Side-chain swaps in an antibody Fv against a Legionella cadherin domain-containing protein

The target, a cadherin domain-containing protein from Legionella: MSKPLSSLLICFISSVVFANQGTKSCKPQVVTPIENWEIVAFNTADIPTSHAFQGENLIYSVKAHPHNKVNQVTIDSNNGRIKIKADGKDNFDVLVHVTNKCGSTSTTFNVQIDEED

The starting Fv, numbered sequentially along each chain: VH: QVQLVESGGGVVRPGRSLRLSCAASGFTFSDSYMNWVRQAPGKGLEWVAYISRGGGDKYYRDSVKGRFTISRDDSKNTLYLQMNSLRTEDTAVYYCARDINYGGGGNFVTSEQHVWGLGTTVTVSS VL: DIVMTQSPLSLSVTPGEPASISCRSSQSPPSSIVFIFLDWYLQKPGHSPQLLIYLRPDRASGVPDRFSGSGSGTEYTLKISRVEAEDVGVYYCMQDYDNLYTFGQGTKLEIK

This is the structural model for those sequences.
């Protein structure tokens, strides 16, 4: 274990807080917005979302709104990575919902899908 | 605080038209997805129409498609339902409801933002 | 079209006893998710509907913790651990799929 006390003092991350973050805030919370994405059609984007949430044992769900049958939006329920298989020009919101035994929370971001000429 | 107030209901004969309005306050209406939901006397809830934020997408239940038009005026914080060619089966209390799907990138979805109006009554009879 | 089927359609419950209402979707969620997004509403006699549970497990503001939502796939349940007199009314499940919102038929809860 490297323990420079200056790292703990400068530390953006409190070791005590991290060790206890699940007990202090059992209900999931949004801590960072997920940025909006622009995707060129006929590509697949891989979007991380776990950085947006604080909480333990999170189960992830995703919903595109309006629902989009052309552009498939999926999520890994355990790690929160979104896969967007972009097949047509569109603009929609993506809701990410996380839950654990203490509760749940959600946040949204926008996806713009452009088509090349 | 968050409030939706419907108006424009009434008693009309079949084939006539009515326009319902829903005045919104206490939230950013332009970022909201909105719905009309109806309830016939003694019956359950029935979704009627949906409009996206910005108004770019509109969806209707099959039985009203082609007769009803949902619209919004974000400068007036008002949702509308234009009901043409009314039928007796359209008789119901009509509710304006804020959709749980909240847009605006990074905004939270909260239960305090999901409110229904008190409804406005539409009666279609001869 | 998606059909949401509630069971039972009517309940008569002794105060203090538990109650359970199920809601079944005629369509499975997309292969990429574990469950559909499902809300529960309560319409008390003479009132407009009010949100009770949203996004399946989340309680709306002011809803007591004796209410809980659960489920996955096509089967969803609202549980009331101890029914109180104020809980009378009609309970509706609602889901959105393909931007078509569908309510269950309603379950009337009465006190016995």
């Amino acid at each position: 274990m490297s323990k420079p006390l200056s790292s703990l003092l400068i530390c953006f991350i409190s070791s005590v807080v991290f060790a206890n973050q699940g007990t202090k805030s059992c209900k999931p919370q949004v801590v960072t917005p997920i940025e909006n994405w622009e995707i060129v059609a006929f590509n697949t984007a891989d979007i991380p979302t776990s950085h947006a949430f604080q909480g333990e044992n999170l189960i992830y769900s995703v919903k595109a709104h309006p629902h989009n049958k052309v552009n498939q939006v999926t999520i890994d329920s355990n790690n929160g990575r979104i896969k967007i298989k972009a097949d047509g020009k569109d603009n929609f919101d993506v809701l990410v919902h996380v839950t654990n035994k203490c509760g749940s929370t959600s946040t949204t971001f926008n996806v713009q899908i452009d088509e090349e000429d | 605080q968050v409030q939706l107030v419907e108006s424009g209901g009434g008693v009309v004969r079949p084939g006539r038209s009515l326009r319902l309005s829903c005045a919104a306050s206490g939230f950013t209406f332009s970022d909201s997805y909105m719905n009309w939901v109806r309830q016939a006397p003694g019956k359950g809830l029935e979704w009627v129409a949906y409009i996206s934020r910005g108004g770019g997408d509109k969806y209707y239940r099959d039985s009203v498609k082609g007769r009803f038009t949902i619209s919004r005026d974000d400068s007036k914080n008002t949702l509308y339902l234009q009901m043409n060619s009314l039928r007796t089966e359209d008789t119901a209390v009509y509710y304006c409801a804020r959709d749980i799907n909240y847009g605006g990138g990074g905004n939270f979805v909260t239960s305090e933002q999901h409110v229904w109006g008190l409804g406005t009554t539409v009666t279609v009879s001869s | 079209d998606i059909v949401m089927t509630q069971s039972p359609l009517s309940l008569s419950v002794t105060p203090g006893e538990p109650a359970s209402i199920s809601c079944r979707s005629s369509q499975s969620p997309p292969s990429s998710i574990v469950f559909i997004f499902l809300d529960w509403y309560l319409q008390k006699p003479g009132h407009s509907p009010q949100l009770l549970i949203y996004l399946r497990p989340d309680r709306a503001s002011g809803v007591p913790d004796r209410f809980s939502g659960s489920g996955s796939g096509t089967e969803y349940t609202l549980k009331i651990s101890r029914v109180e007199a104020e809980d009378v009314g009609v309970y509706y499940c609602m889901q959105d799929y393909d931007n078509l919102y569908t309510f269950g038929q309603g379950t009337k809860l009465e006190i016995k």

Every structure and binding effect described here is computed rather than measured.

1. The first variant is VH R53→L + G103→D + N107→D. VH R53, in CDR-H2, forms a salt bridge with target D93, while in CDR-H3, G103 grazes target D93 and T108, and N107 grazes target T107 and T108. Predicted association is strongly disfavored relative to the starting design, which remains the reference. No reliable pose emerges, but removing a positive charge and adding two acids near target D93 plausibly turns attraction into repulsion.

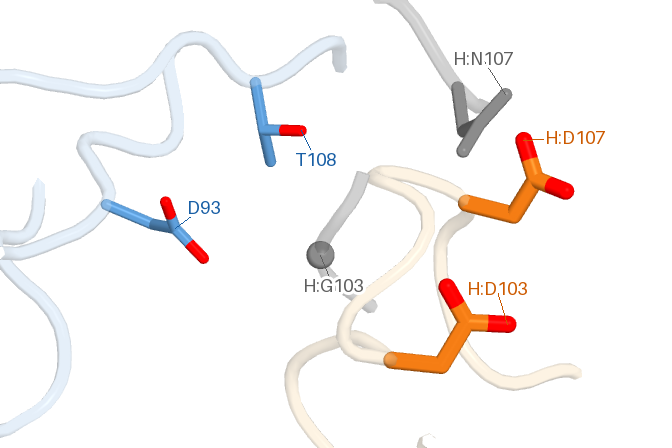
VH G103→D and N107→D near target D93 and T108, with old side chains gray, new ones orange and target residues blue. Only one of the repeated predictions is pictured each time, with dashes for its possible hydrogen bonds; the discussion ignores those that don't recur across predictions.

2. VH F108→E replaces a CDR-H3 ring that rests on target V30. Predicted binding improves, and this variant becomes the reference. The glutamate still packs against target V30 and adds a hydrogen bond to T105. Next door, VH V109 gains a backbone pairing with target S106 and packing on S106 and T107, though VL S32 leaves target T74. A long side chain with a polar tip probably suits this hydroxyl-rich strand.

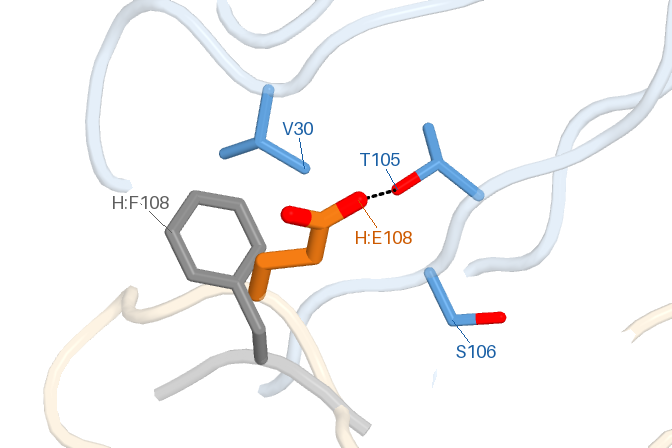
VH F108→E with target V30, T105 and S106.

3. In VH Y59→M + Y102→H, the CDR-H2 tyrosine only brushes target P66 and H67, whereas Y102, in CDR-H3, hydrogen-bonds to target K63 and packs against H65 and L95. The pair seems unfavorable to modelled binding and is dropped. The methionine finds no lasting contact, and the histidine merely skims target D93 and T108. The smaller ring probably cannot fill the tyrosine's place, though either swap may contribute.

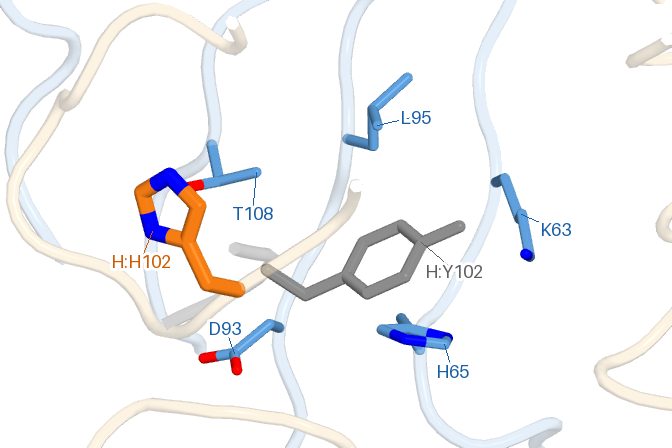
VH Y102→H with target K63, H65, D93, L95 and T108.

4. VH N107→G strips the side chain from a residue whose backbone hydrogen-bonds to target T107. This binder is predicted to engage about as tightly as the reference, which stays. Glycine keeps the bond, although VH G106 loses its backbone pairing with target T108. The asparagine side chain therefore appears dispensable.

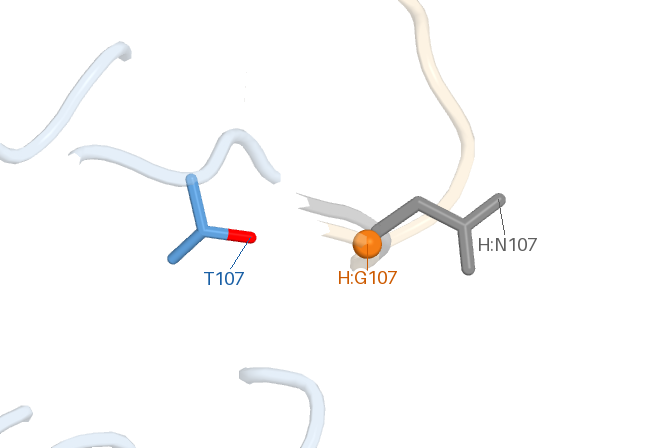
VH N107→G beside target T107.

5. VL F37→P + P57→S alters a CDR-L1 ring lying against target K63, L95 and H97, and a CDR-L2 proline that grazes target S104. The interface is predicted to bind far worse, and the reference stands. VL P37 reaches only target K63, and VL S57 stays marginal. Hydrogen bonds from VH Y33 to target H65 and from VL L55 to target H97 disappear. Uncompensated loss of contacts or altered loop shape could be responsible, and neither swap can be singled out.

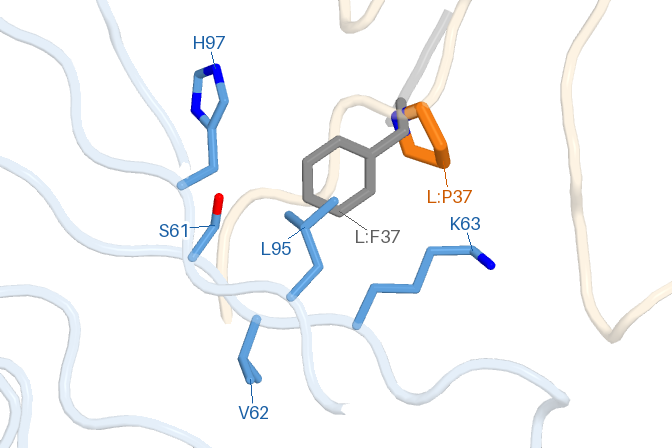
VL F37→P with target S61, V62, K63, L95 and H97.

6. VL R56→L changes a CDR-L2 arginine with no persistent target contact. Predicted association is on par with the reference, so the swap is not kept. The leucine just reaches target H97, and nearby packing gains and losses seem to cancel, as might be expected at the rim of an interface.

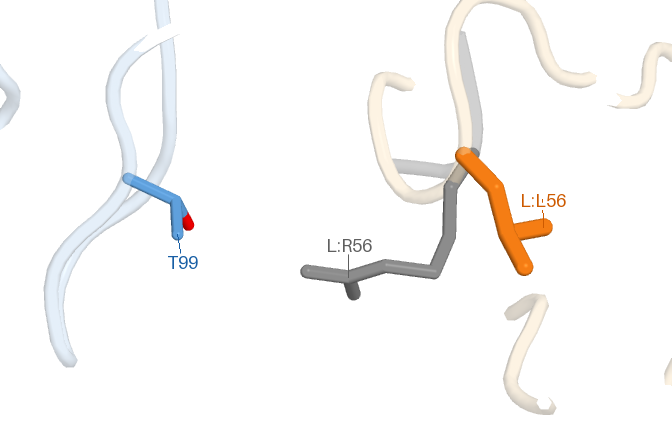
VL R56→L with target T99.

7. Next is VH V109→N + VL N99→Y. The CDR-H3 valine pairs backbones with target S106 and packs against S106 and T107; the CDR-L3 asparagine lies against target P66 and H67 and bonds to the H67 backbone. Predicted binding is sharply reduced, and both swaps are discarded. The pose shifts: VL Y99 packs against target P66, H67 and K69 without the hydrogen bond, VH N109 disengages, and CDR-H3 loses its backbone bonds to target S106 through T108. Release of that strand probably explains much of the loss.

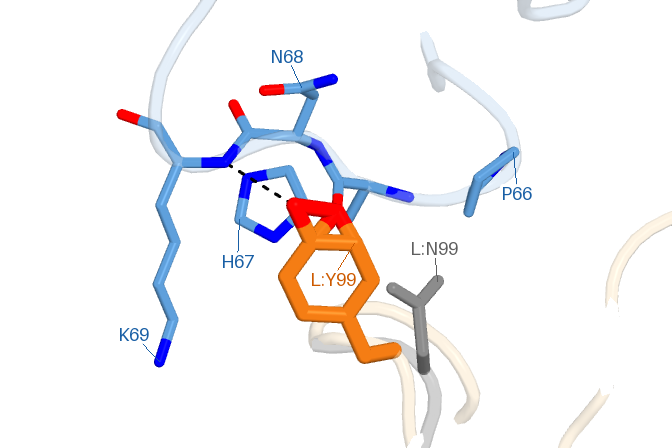
VL N99→Y with target P66, H67, N68 and K69.

8. VH V109→L + VL V34→W enlarges the same valine on target S106 and T107, plus a CDR-L1 valine that skims target I59. The pair appears unfavorable to computed binding and is set aside. The leucine keeps the backbone pairing and packs against target L95 and S106, while the tryptophan meets target H67. These contacts do not explain the decline.

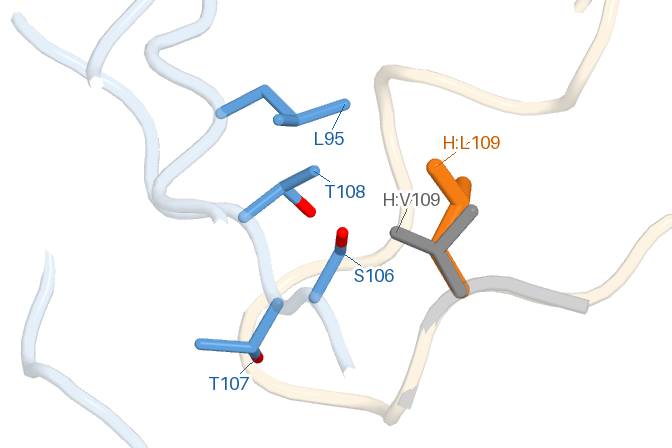
VH V109→L with target L95, S106, T107 and T108.

9. VH N107→L + E108→D replaces the asparagine whose backbone bonds to target T107 and the glutamate that meets target V30 and T105. This binder is expected to engage less tightly than the reference, which stays. Neither new residue holds a contact, and VH V109 loses its grip on target S106 and T107. Aspartate, one carbon shorter, may fall short of target T105, though the leucine could also disturb the loop.

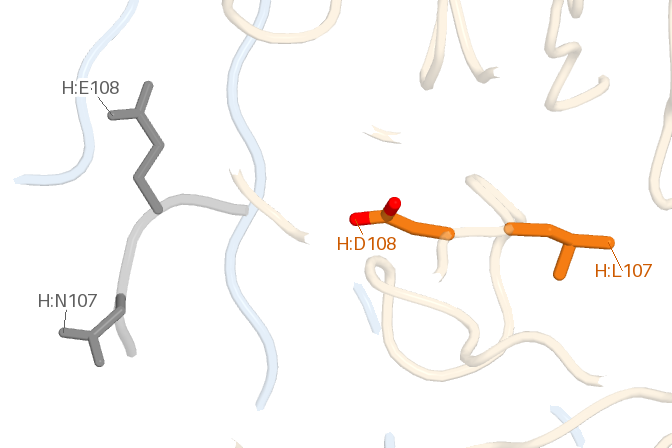
VH N107→L + E108→D, with the old binder laid onto the new pose and no target residue near enough to draw.

10. In VH N107→G + VL I33→N + VL F37→P, the outgoing asparagine bonds through its backbone to target T107, the CDR-L1 isoleucine rests on target S61, and the phenylalanine covers target K63, L95 and H97. The interface is predicted to bind far better, and all three swaps enter the reference. VL N33 pairs backbones with target V62 and hydrogen-bonds to the backbone of target I75. VH G107 has no steady contact and VL P37 touches only target K63, but VL F35 and L55 now cover target L95. Since the glycine is neutral alone and the proline belongs to a losing pair in variant 5, VL N33 is the likeliest contributor, although it is not isolated and may depend on its companions.

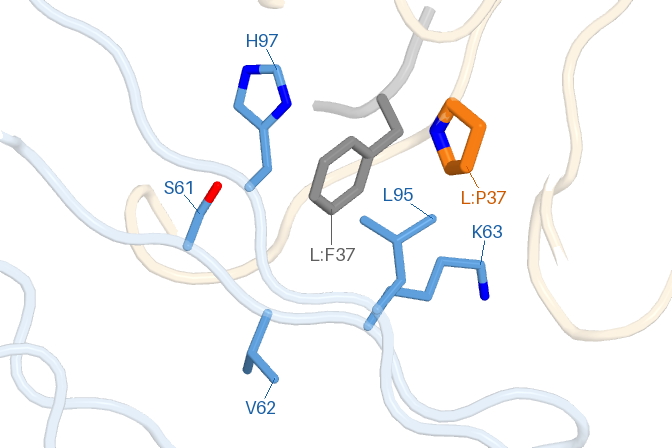
VL F37→P with target S61, V62, K63, L95 and H97.

11. VL N99→I removes an amide that packs against target P66 and bonds to the target H67 backbone. Predicted association is disfavored relative to the reference, so asparagine stays. Isoleucine packs against target H65 and P66, but its side chain cannot hydrogen-bond, and VL Y101 loses its hold on target H65. Nonpolar contact here seems a poor substitute for the polar bond.

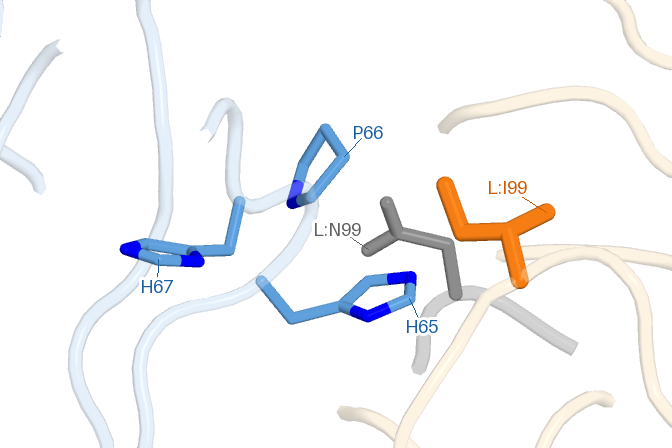
VL N99→I with target H65, P66 and H67.

12. VH R53→K + VL N33→L changes the arginine paired with target D93 and the asparagine bonded to target V62 and I75. Modelled binding falls steeply, and the reference is unchanged. Lysine preserves the salt bridge, whereas leucine loses both hydrogen bonds and only brushes target V62 and K63. That points toward the VL swap without clearing the lysine.

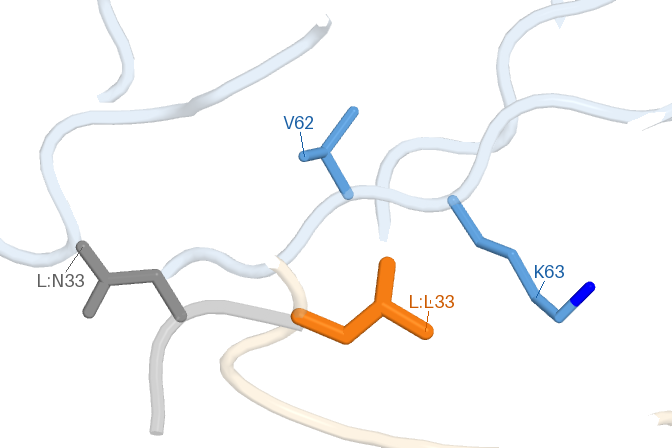
VL N33→L near target V62 and K63, with the old binder laid onto the new pose.

13. VH Y59→N + VL N99→Q replaces two residues that lie against target P66, the second also bonding to the target H67 backbone. The pair seems favorable to predicted binding and joins the reference. VH N59 makes no lasting contact. VL Q99 keeps the asparagine's interactions and adds packing and a hydrogen bond to target H65, which VL Y101 gives up. VH Y102 also gains a backbone bond to target T108. The longer amide plausibly helps by spanning both histidines, though the swaps are not tested separately.

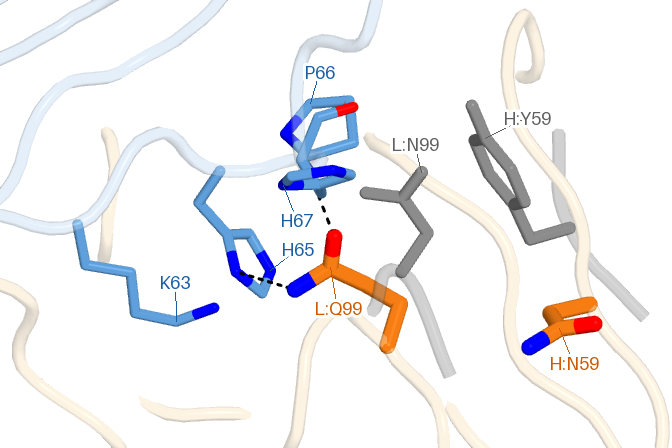
VH Y59→N + VL N99→Q with target K63, H65, P66 and H67.

14. VH N101→T + VL F35→L alters a CDR-H3 residue that grazes target T108 and a CDR-L1 residue that covers target S61, L95 and H97 while pairing backbones with V62. This binder is predicted to engage less tightly than the reference and is not kept. The threonine reaches target L95, but the leucine retains only the backbone pairing and target H97. The salt bridge to target K63 passes from VL D96 to VL D98. The loss may reflect leucine covering less of the sheet than a flat ring does.

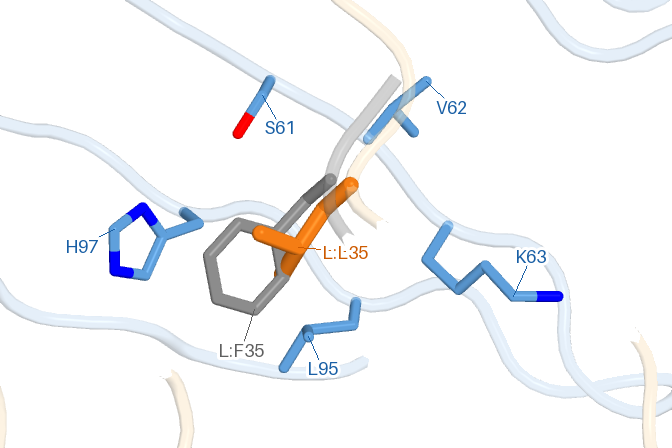
VL F35→L with target S61, V62, K63, L95 and H97.

15. In VH G103→N + VH G107→S + VL Q99→M, the first glycine skims target D93 and T108, the second bonds through its backbone to target T107, and the glutamine engages target H65, P66 and H67. The interface is predicted to bind far worse, leaving the reference in place. VH N103 adds bonds to target T108 and VH S107 keeps the backbone bond, but VL M99 retains only packing on target P66. Losing the amide's two hydrogen bonds is a likely cause, though replacing two glycines could also strain CDR-H3.

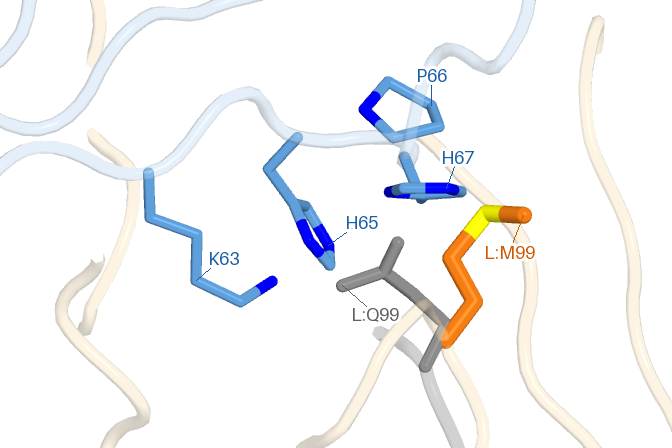
VL Q99→M with target K63, H65, P66 and H67.

The best design overall is variant 13, which carries VH Y59→N + N107→G + F108→E and VL I33→N + F37→P + N99→Q and is predicted to bind far better than the start.

Its sequence: VH: QVQLVESGGGVVRPGRSLRLSCAASGFTFSDSYMNWVRQAPGKGLEWVAYISRGGGDKNYRDSVKGRFTISRDDSKNTLYLQMNSLRTEDTAVYYCARDINYGGGGGEVTSEQHVWGLGTTVTVSS VL: DIVMTQSPLSLSVTPGEPASISCRSSQSPPSSNVFIPLDWYLQKPGHSPQLLIYLRPDRASGVPDRFSGSGSGTEYTLKISRVEAEDVGVYYCMQDYDQLYTFGQGTKLEIK

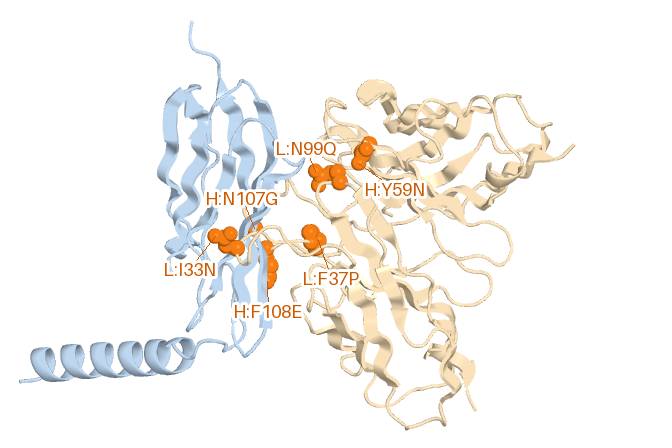
The final complex, with the target pale blue, the binder pale orange and side chains that differ from the start as orange spheres.

The predictions favor a binder that hydrogen-bonds to the target's strands from both chains. Along target T105 to T108, that means a glycine-rich CDR-H3, a long polar glutamate at VH 108 and valine at VH 109. At target V62 and I75, it means asparagine at VL 33, with proline accepted at VL 37 in that company. Target H65 to H67 is best served by an amide at VL 99, glutamine in the best design.

The favored designs also keep aromatic rings at VH 102 and VL 35 over the patch around target L95, arginine at VH 53 opposite target D93, and an acid at VL 96 opposite target K63. The predictions argue against added acids near target D93, hydrophobic replacements for the VL 33 and 99 amides, smaller side chains at the two aromatic positions and a shorter acid at VH 108. Most of these preferences are inferred from combined swaps; glutamate over phenylalanine at VH 108 and asparagine over isoleucine at VL 99 have the most direct support.